# A nanobody against the strands and helices of a DUF4160 protein

The surface that this nanobody covered on its target, a bacterial DUF4160 domain-containing protein, was made of β-strands, short loops and neighbouring helices. It offered exposed backbone, hydrophobic side chains and charges of both signs. Every structure and binding outcome described here was computed rather than measured.

Target sequence: MPEICRFLGIVIRMYYRDHEPPHFHAQYGEHEITMEIDSGLVEGKFPRRSLSAVLDWHELRRDELATNWQRARQELPLLPIAPLEN

Starting nanobody: EVQLVESGGGLVQPGGSLTLSCAASGFSIKYSPAAWYRQAPGKKRELVAGISSTLSTTYMDSVKGRFTISRDNAKNSVYLQMNSLRAEDTAVYYCATNARIDRGGIVPVRLLWGQGTLVTVSS

Here is the predicted structure of the unmutated complex.
């Protein structure tokens, strides 16, 4: 399971073989959400403050996330993405 | 009862325009992203346009410059203005957003879809 970023106790992962549309996973403790890279739409449940942090991070890193999705489709190594700096 | 209802689809000639509307009820869209997707027969559903709660927008390449997504939080609605329509824009268009149920520290976030509105661009 490739980890591409970690911040504020949140682990961000992207899988090489995953369903469309392009998305990533965020995990905080036992909680997990998925977020669509282009739209920012979320499914799951998450602590309120951690959810806000992922939303902020996604807005800043959308293009890098899209690039990693394309790299995953081509079976290329995923690039780490910078954490949220708050 | 939470729901999204799309409207504004129809039959239009190539080069024409349509405005799609998406009205949310039972929850507020104020803090949620929203998006329009479309699905043509025999094809996978694809993102057409998205808009964040802070009004940041994204568009698929084939619609840039022709389509505009917008939101009106006071009317609890999202819109897609479609100009310069082409035959390949023929699809069922769906609105999607998050319904958030804030119960203290853990927030359940539901992905909601409308029933869709058909857009047909005659060739």
């Amino acid at each position: 399971m490739p980890e591409i970023c970690r911040f504020l106790g949140i682990v961000i992962r992207m899988y090489y073989r995953d369903h469309e549309p392009p998305h990533f996973h965020a995990q905080y403790g036992e909680h997990e959400i998925t977020m669509e890279i282009d739209s920012g739409l979320v499914e799951g449940k998450f602590p309120r403050r951690s959810l806000s942090a992922v939303l902020d991070w996604h807005e800043l890193r959308r293009d890098e996330l899209a690039t990693n999705w394309q790299r995953a489709r081509q079976e290329l190594p995923l690039l780490p993405i910078a954490p949220l700096e708050n | 009862e939470v729901q999204l209802v799309e409207s504004g689809g129809g039959l239009v000639q190539p080069g024409g325009s349509l405005t799609l509307s998406c009205a949310a009820s039972g929850f507020s869209i104020k803090y949620s992203p929203a998006a329009w997707y479309r699905q043509a027969p025999g094809k996978k559903r694809e993102l057409v346009a998205g808009i964040s709660s802070t009004l940041s927008t994204t568009y698929m390449d084939s619609v840039k410059g022709r389509f505009t997504i917008s939101r009106d939080n006071a009317k609890n609605s999202v819109y897609l203005q479609m100009n310069s329509l082409r035959a390949e824009d023929t699809a069922v268009y769906y609105c999607a957003t998050n319904a958030r149920i804030d119960r203290g520290g853990i927030v359940p976030v539901r992905l909601l879809w409308g029933q869709g509105t058909l857009v047909t661009v005659s060739s």

Residues are numbered sequentially along each chain, not by an antibody scheme. Each design was made from, and compared with, the best one so far, called the template.

## The surface around the target's Leu41

The first design, T57A + N98D, came out far behind in the prediction. In the template, CDR2's Thr57 had grazed the target's Arg62, while CDR3's Asn98 had rested against the target's Leu41 and Val42 and hydrogen-bonded to the Val42 backbone. The variant could not be placed reliably, and this pairing could not separate the effects of the two edits.

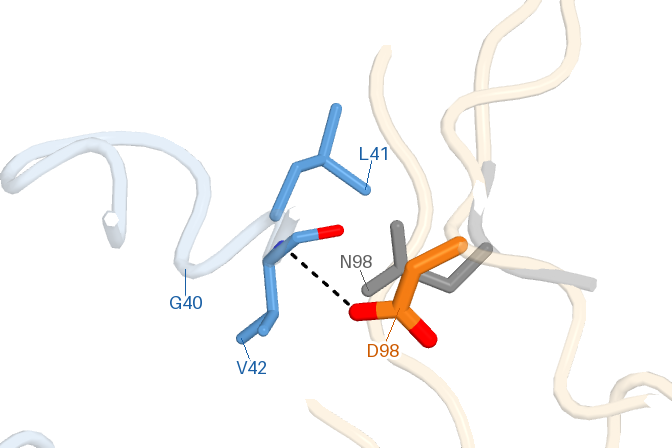
N98D near the target's Gly40, Leu41 and Val42, with the old side chain gray, the new one orange and target residues blue. Each close-up shows one of several predicted models, with close polar atoms joined by dashes; some don't hold up in repeat predictions, and the text doesn't count them.

A96E, at the base of CDR3, was predicted to be very harmful. Ala96 had only brushed the target's Leu41, and with glutamate no dependable complex emerged. A long, charged side chain may have been hard to accommodate beside that hydrophobic leucine.

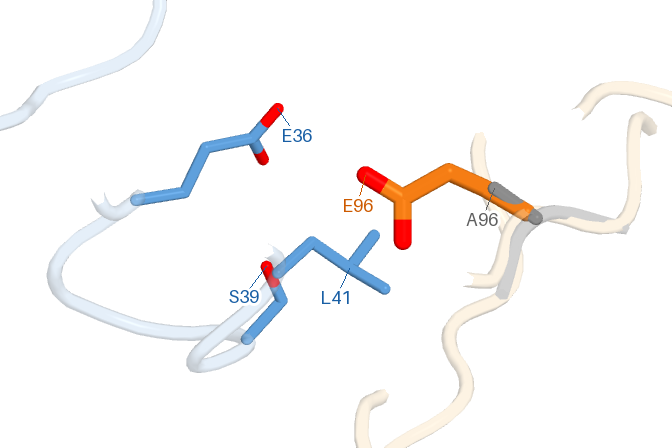
A96E laid onto the template's pose, with the target's Glu36, Ser39 and Leu41.

L111T, late in CDR3, came out ahead in the prediction and became the template. Leu111 had lain against the target's Leu41 and Glu43, whereas Thr111 made a backbone hydrogen bond to Glu43. A smaller, polar residue plausibly suited the glutamate's surroundings better.

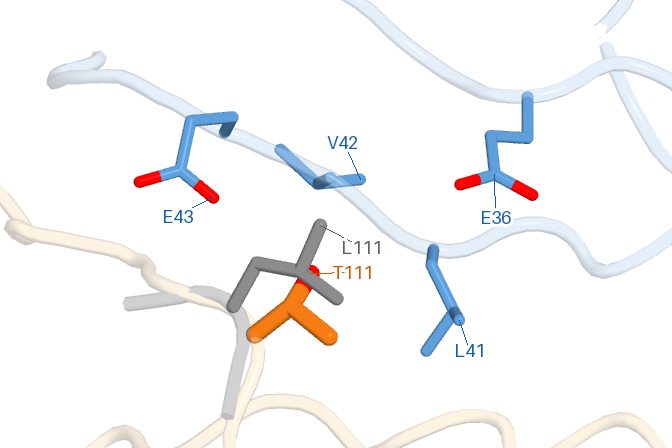
L111T with the target's Glu36, Leu41, Val42 and Glu43.

## The CDR3 strand and the CDR2 flank

G105I was predicted to be harmless, but brought no gain and was not kept. Glycine and isoleucine at this CDR3 position made the same backbone-to-backbone hydrogen bond with the target's Arg48, an interaction that needs no particular side chain.

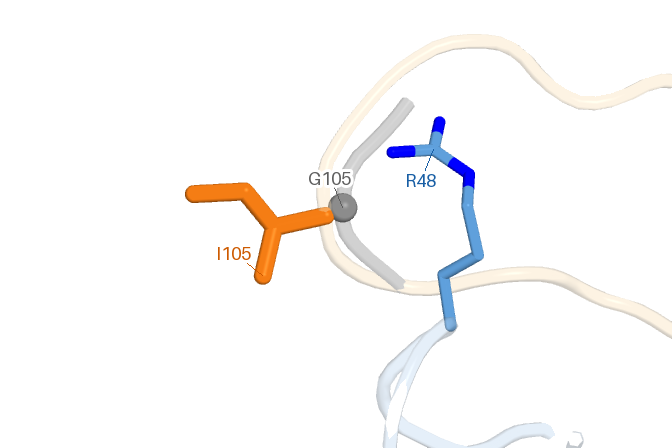
G105I beside the target's Arg48.

With S56A + V109A, the design fell behind in the prediction. CDR2's Ala56 still touched the target's Glu59, and CDR3's Ala109 retained valine's contact with the target's Val42 and its backbone pairing with Gly44. However, the binder's Ser52 lost a hydrogen bond to Glu59. Either that loss or alanine's thinner packing could have been responsible.

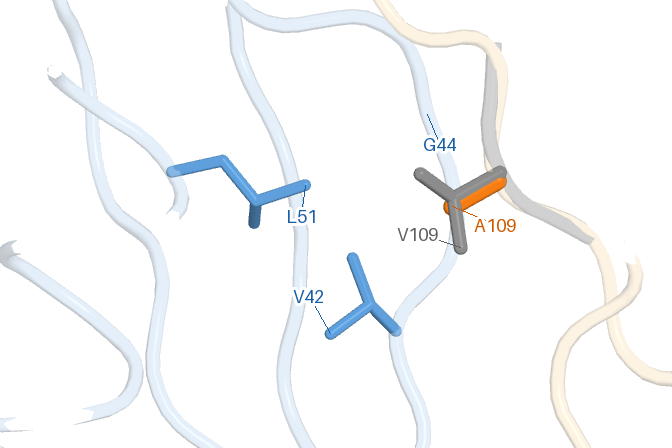
V109A among the target's Val42, Gly44 and Leu51.

The CDR3 edit T97V was predicted to be harmful. Both residues merely skimmed the target's Leu41, so the contacts did not explain the result. Valine resembles threonine in shape but lacks its hydroxyl, which perhaps supported the nanobody's own structure.

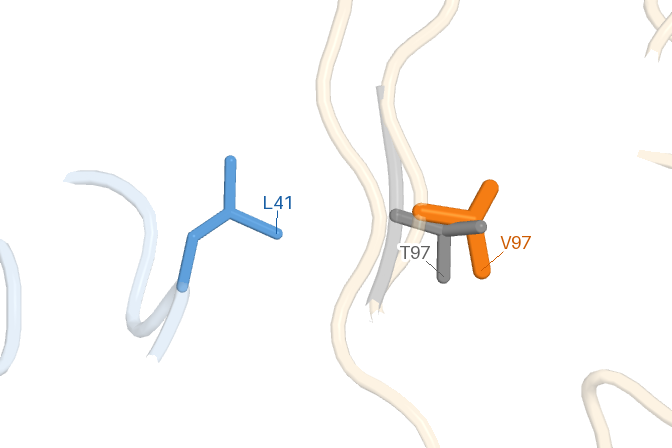
T97V next to the target's Leu41.

N98D alone came out far behind in the prediction. Where Asn98 had fitted against the target's Leu41 and Val42 and bonded to the backbone, aspartate left no trustworthy arrangement, so this edit was damaging even without T57A. Aspartate is about the same size, which suggested that the trouble lay in its charge or in the loss of the amide's hydrogen-bond donor.

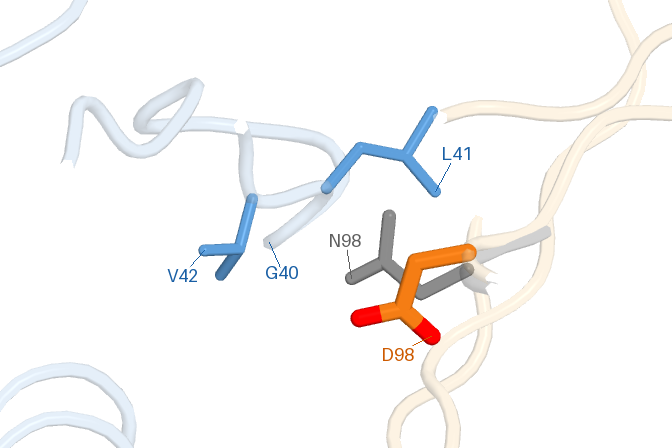
N98D laid onto the template's pose, with the target's Gly40, Leu41 and Val42.

In CDR2, S56K finished level with the template in the prediction and was set aside. Lys56 kept serine's contact with the target's Glu59 and added a hydrogen bond to its backbone. No salt bridge appeared despite the opposite charges, and the cost of ordering a flexible lysine may have offset the new bond.

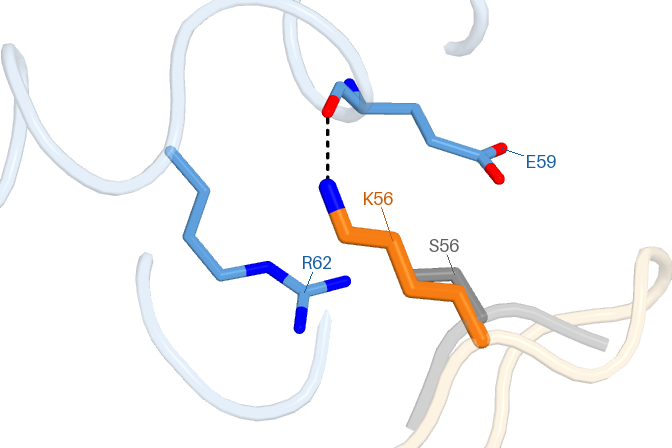
S56K with the target's Glu59 and Arg62.

The CDR3 pair N98I + I106Y was predicted to be severely harmful. Asn98 had bonded to the target's Val42 backbone, and Ile106 had nestled against the target's His31, Phe46 and Pro47, but the variant gave no reliable complex to compare. An isoleucine side chain cannot hydrogen-bond, and tyrosine may have been too bulky, though neither edit could be blamed alone.

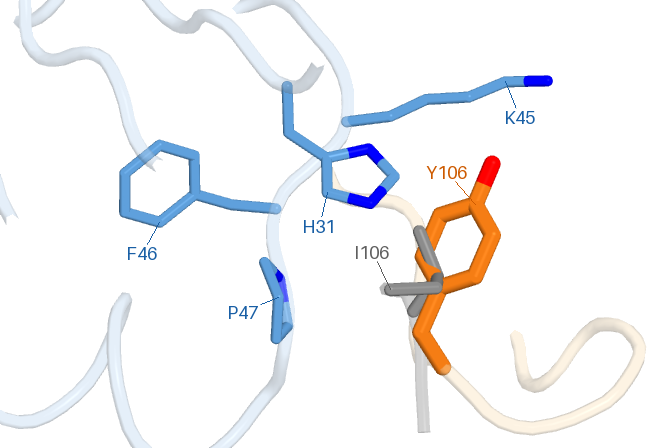
I106Y among the target's His31, Lys45, Phe46 and Pro47.

## The helical surfaces and the target's Glu43

T54H + A99L came out ahead in the prediction, and both edits joined L111T in the template. CDR2's Thr54 had hydrogen-bonded to the target's Glu59, whereas His54 only lightly touched that residue and the target's Asp56. In CDR3, neither Ala99 nor Leu99 made a lasting contact. The contacts did not account for the gain or show which edit supplied it.

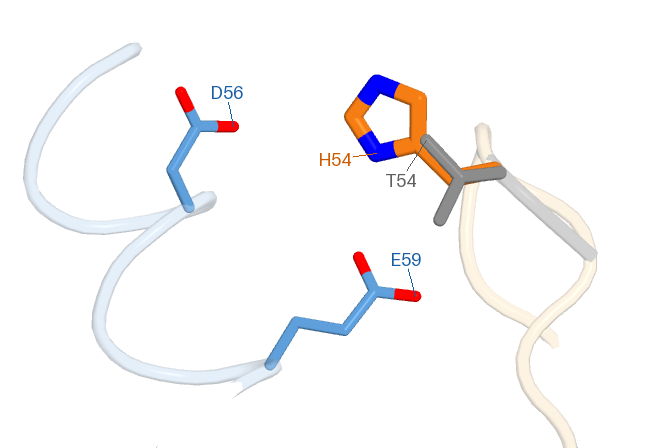
T54H near the target's Asp56 and Glu59.

R110H, in CDR3, was predicted to be harmless and left the template unchanged. Arg110 had grazed the target's Val42 and Glu43, and histidine formed a hydrogen bond to Glu43. Meanwhile the binder's Thr111 lost its bond to that glutamate, and the binder's Thr58 left the target's Arg62, so gains and losses may have cancelled.

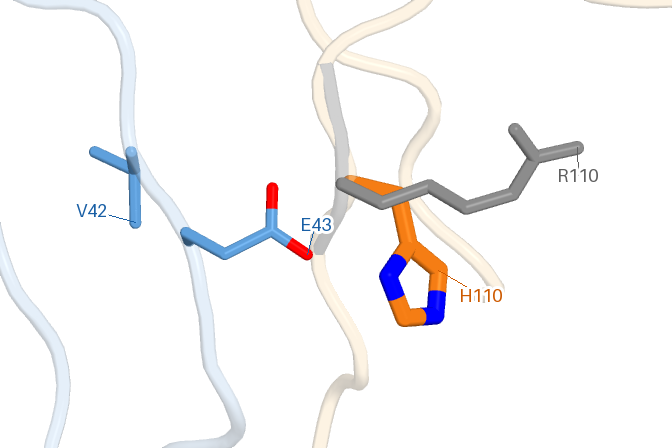
R110H beside the target's Val42 and Glu43.

The prediction put G105L + V107K, both in CDR3, far behind. Leu105 lost glycine's backbone bond to the target's Arg48 and just reached Pro47. Lys107 kept valine's backbone pairing with the target's Phe46 and its contact with Arg48, but lost Leu51 and set one positive charge beside another.

Elsewhere, the binder's His54 settled against the target's Glu59, while its Pro33 parted from the target's Leu41 and its Thr58 from the target's Asp38 and Arg62. Repulsion at Lys107 was a plausible cause, since position 105 had tolerated isoleucine, but the lysine was never tested alone.

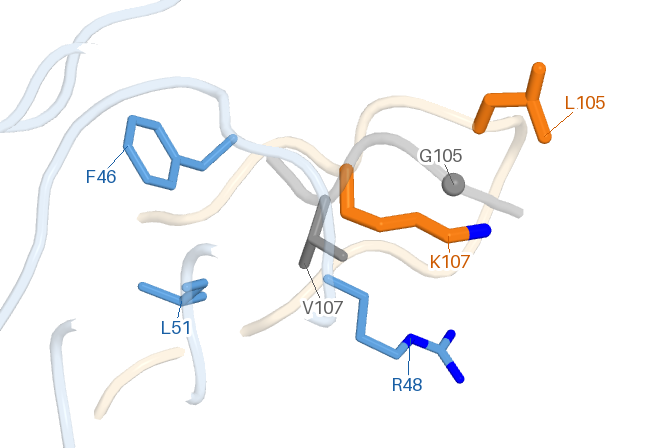
G105L + V107K with the target's Phe46, Arg48 and Leu51.

S52N made no real difference to the prediction and was not carried forward. Asparagine preserved this CDR2 position's hydrogen bond to the target's Glu59, presumably because an amide can donate one as a hydroxyl does. The binder's Ile106 lost contact with the target's Phe46 at no evident cost.

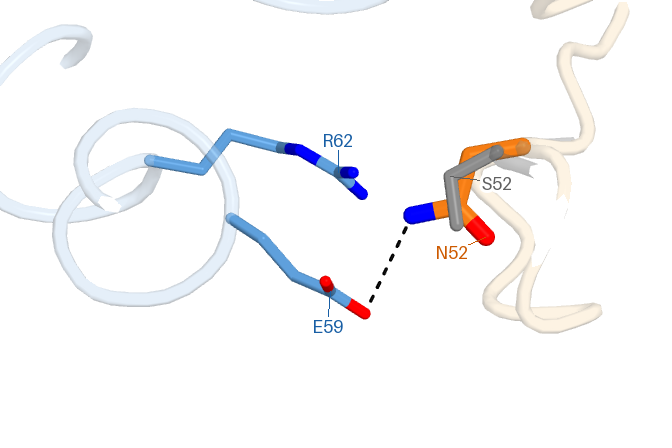
S52N with the target's Glu59 and Arg62.

## CDR3 along the target's Val42 to Arg48

P108S was predicted to be helpful and entered the template. Pro108 had scarcely met the target's Gly44 and Lys45, whereas Ser108 lay against Lys45. The binder's Thr58 also exchanged the target's Arg62 for Asp38. Removing proline's rigid ring may have let CDR3 settle more closely between its backbone pairings.

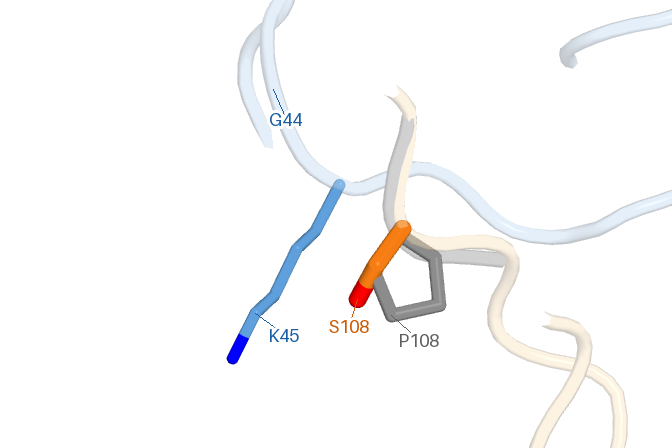
P108S beside the target's Gly44 and Lys45.

On this template, R110H came out even in the prediction and was not adopted. Histidine, like arginine, made only glancing contact with the target's Val42 and Glu43, consistent with a side chain at the margin of the interface.

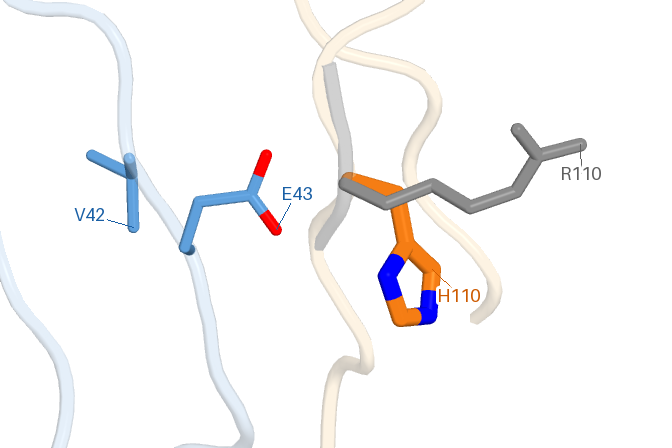
R110H near the target's Val42 and Glu43.

S108T was predicted to be harmless, and serine stayed. Threonine leaned on the target's Lys45 just as serine had, so its extra methyl group seemed neither to crowd the site nor to add much.

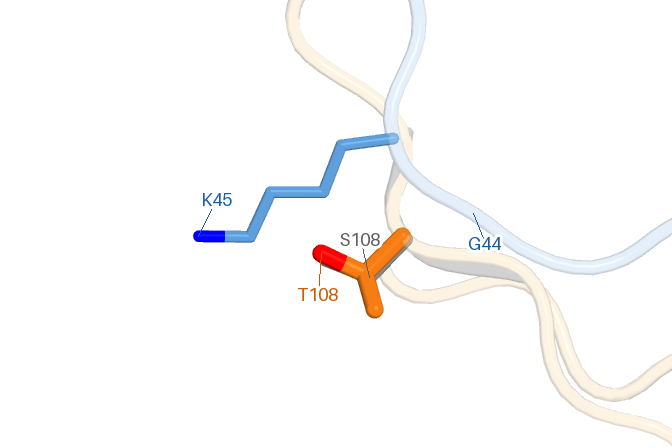
S108T with the target's Gly44 and Lys45.

D102E tied with the template in the prediction and was not retained. The longer glutamate kept aspartate's salt bridge with the target's Arg48 and also rested against it, while the binder's Thr58 lost contact with the target's Asp38. Either acid apparently had enough reach.

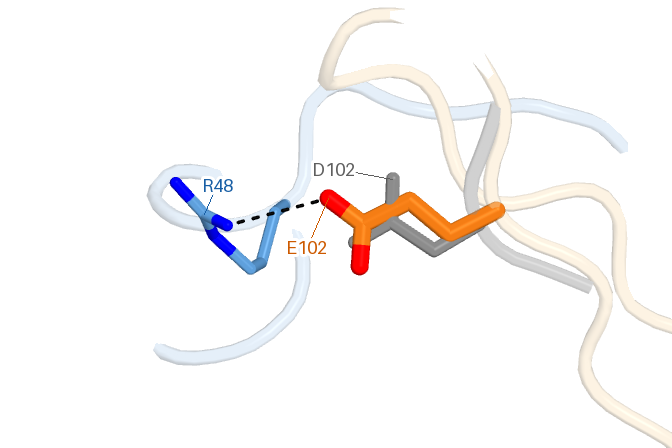
D102E beside the target's Arg48.

## The whole interface

The best design carried T54H + A99L + P108S + L111T. It came out far ahead of the starting nanobody in the prediction, with a confidently modelled interface.

Final nanobody: EVQLVESGGGLVQPGGSLTLSCAASGFSIKYSPAAWYRQAPGKKRELVAGISSHLSTTYMDSVKGRFTISRDNAKNSVYLQMNSLRAEDTAVYYCATNLRIDRGGIVSVRTLWGQGTLVTVSS

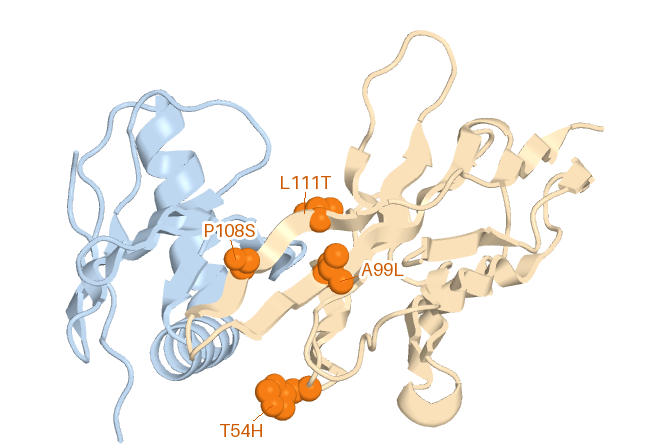
The final complex, with the target pale blue, the binder pale orange and the side chains that differ from the start as orange spheres.

The predictions favored a binder whose CDR3 paired backbone to backbone with the target, through binder positions 105, 107 and 109 opposite the target's Arg48, Phe46 and Gly44. The binder's Ile106, Val107 and Val109 supplied hydrophobic packing, and either acid at 102 met the target's Arg48. Around the target's Leu41, the preferred binder kept a neutral amide at 98, a small alanine at 96 and threonine at 97, alongside its Pro33 and framework residues Tyr37 and Leu47, which were never varied.

Small polar side chains were favored at binder positions 108 and 111, as was the combination of His54 and Leu99, while a hydrogen-bond donor at 52 suited the target's Glu59. The changes to avoid, by these predictions, were an acid at 96 or 98, valine at 97, and the pairs S56A + V109A, N98I + I106Y and G105L + V107K.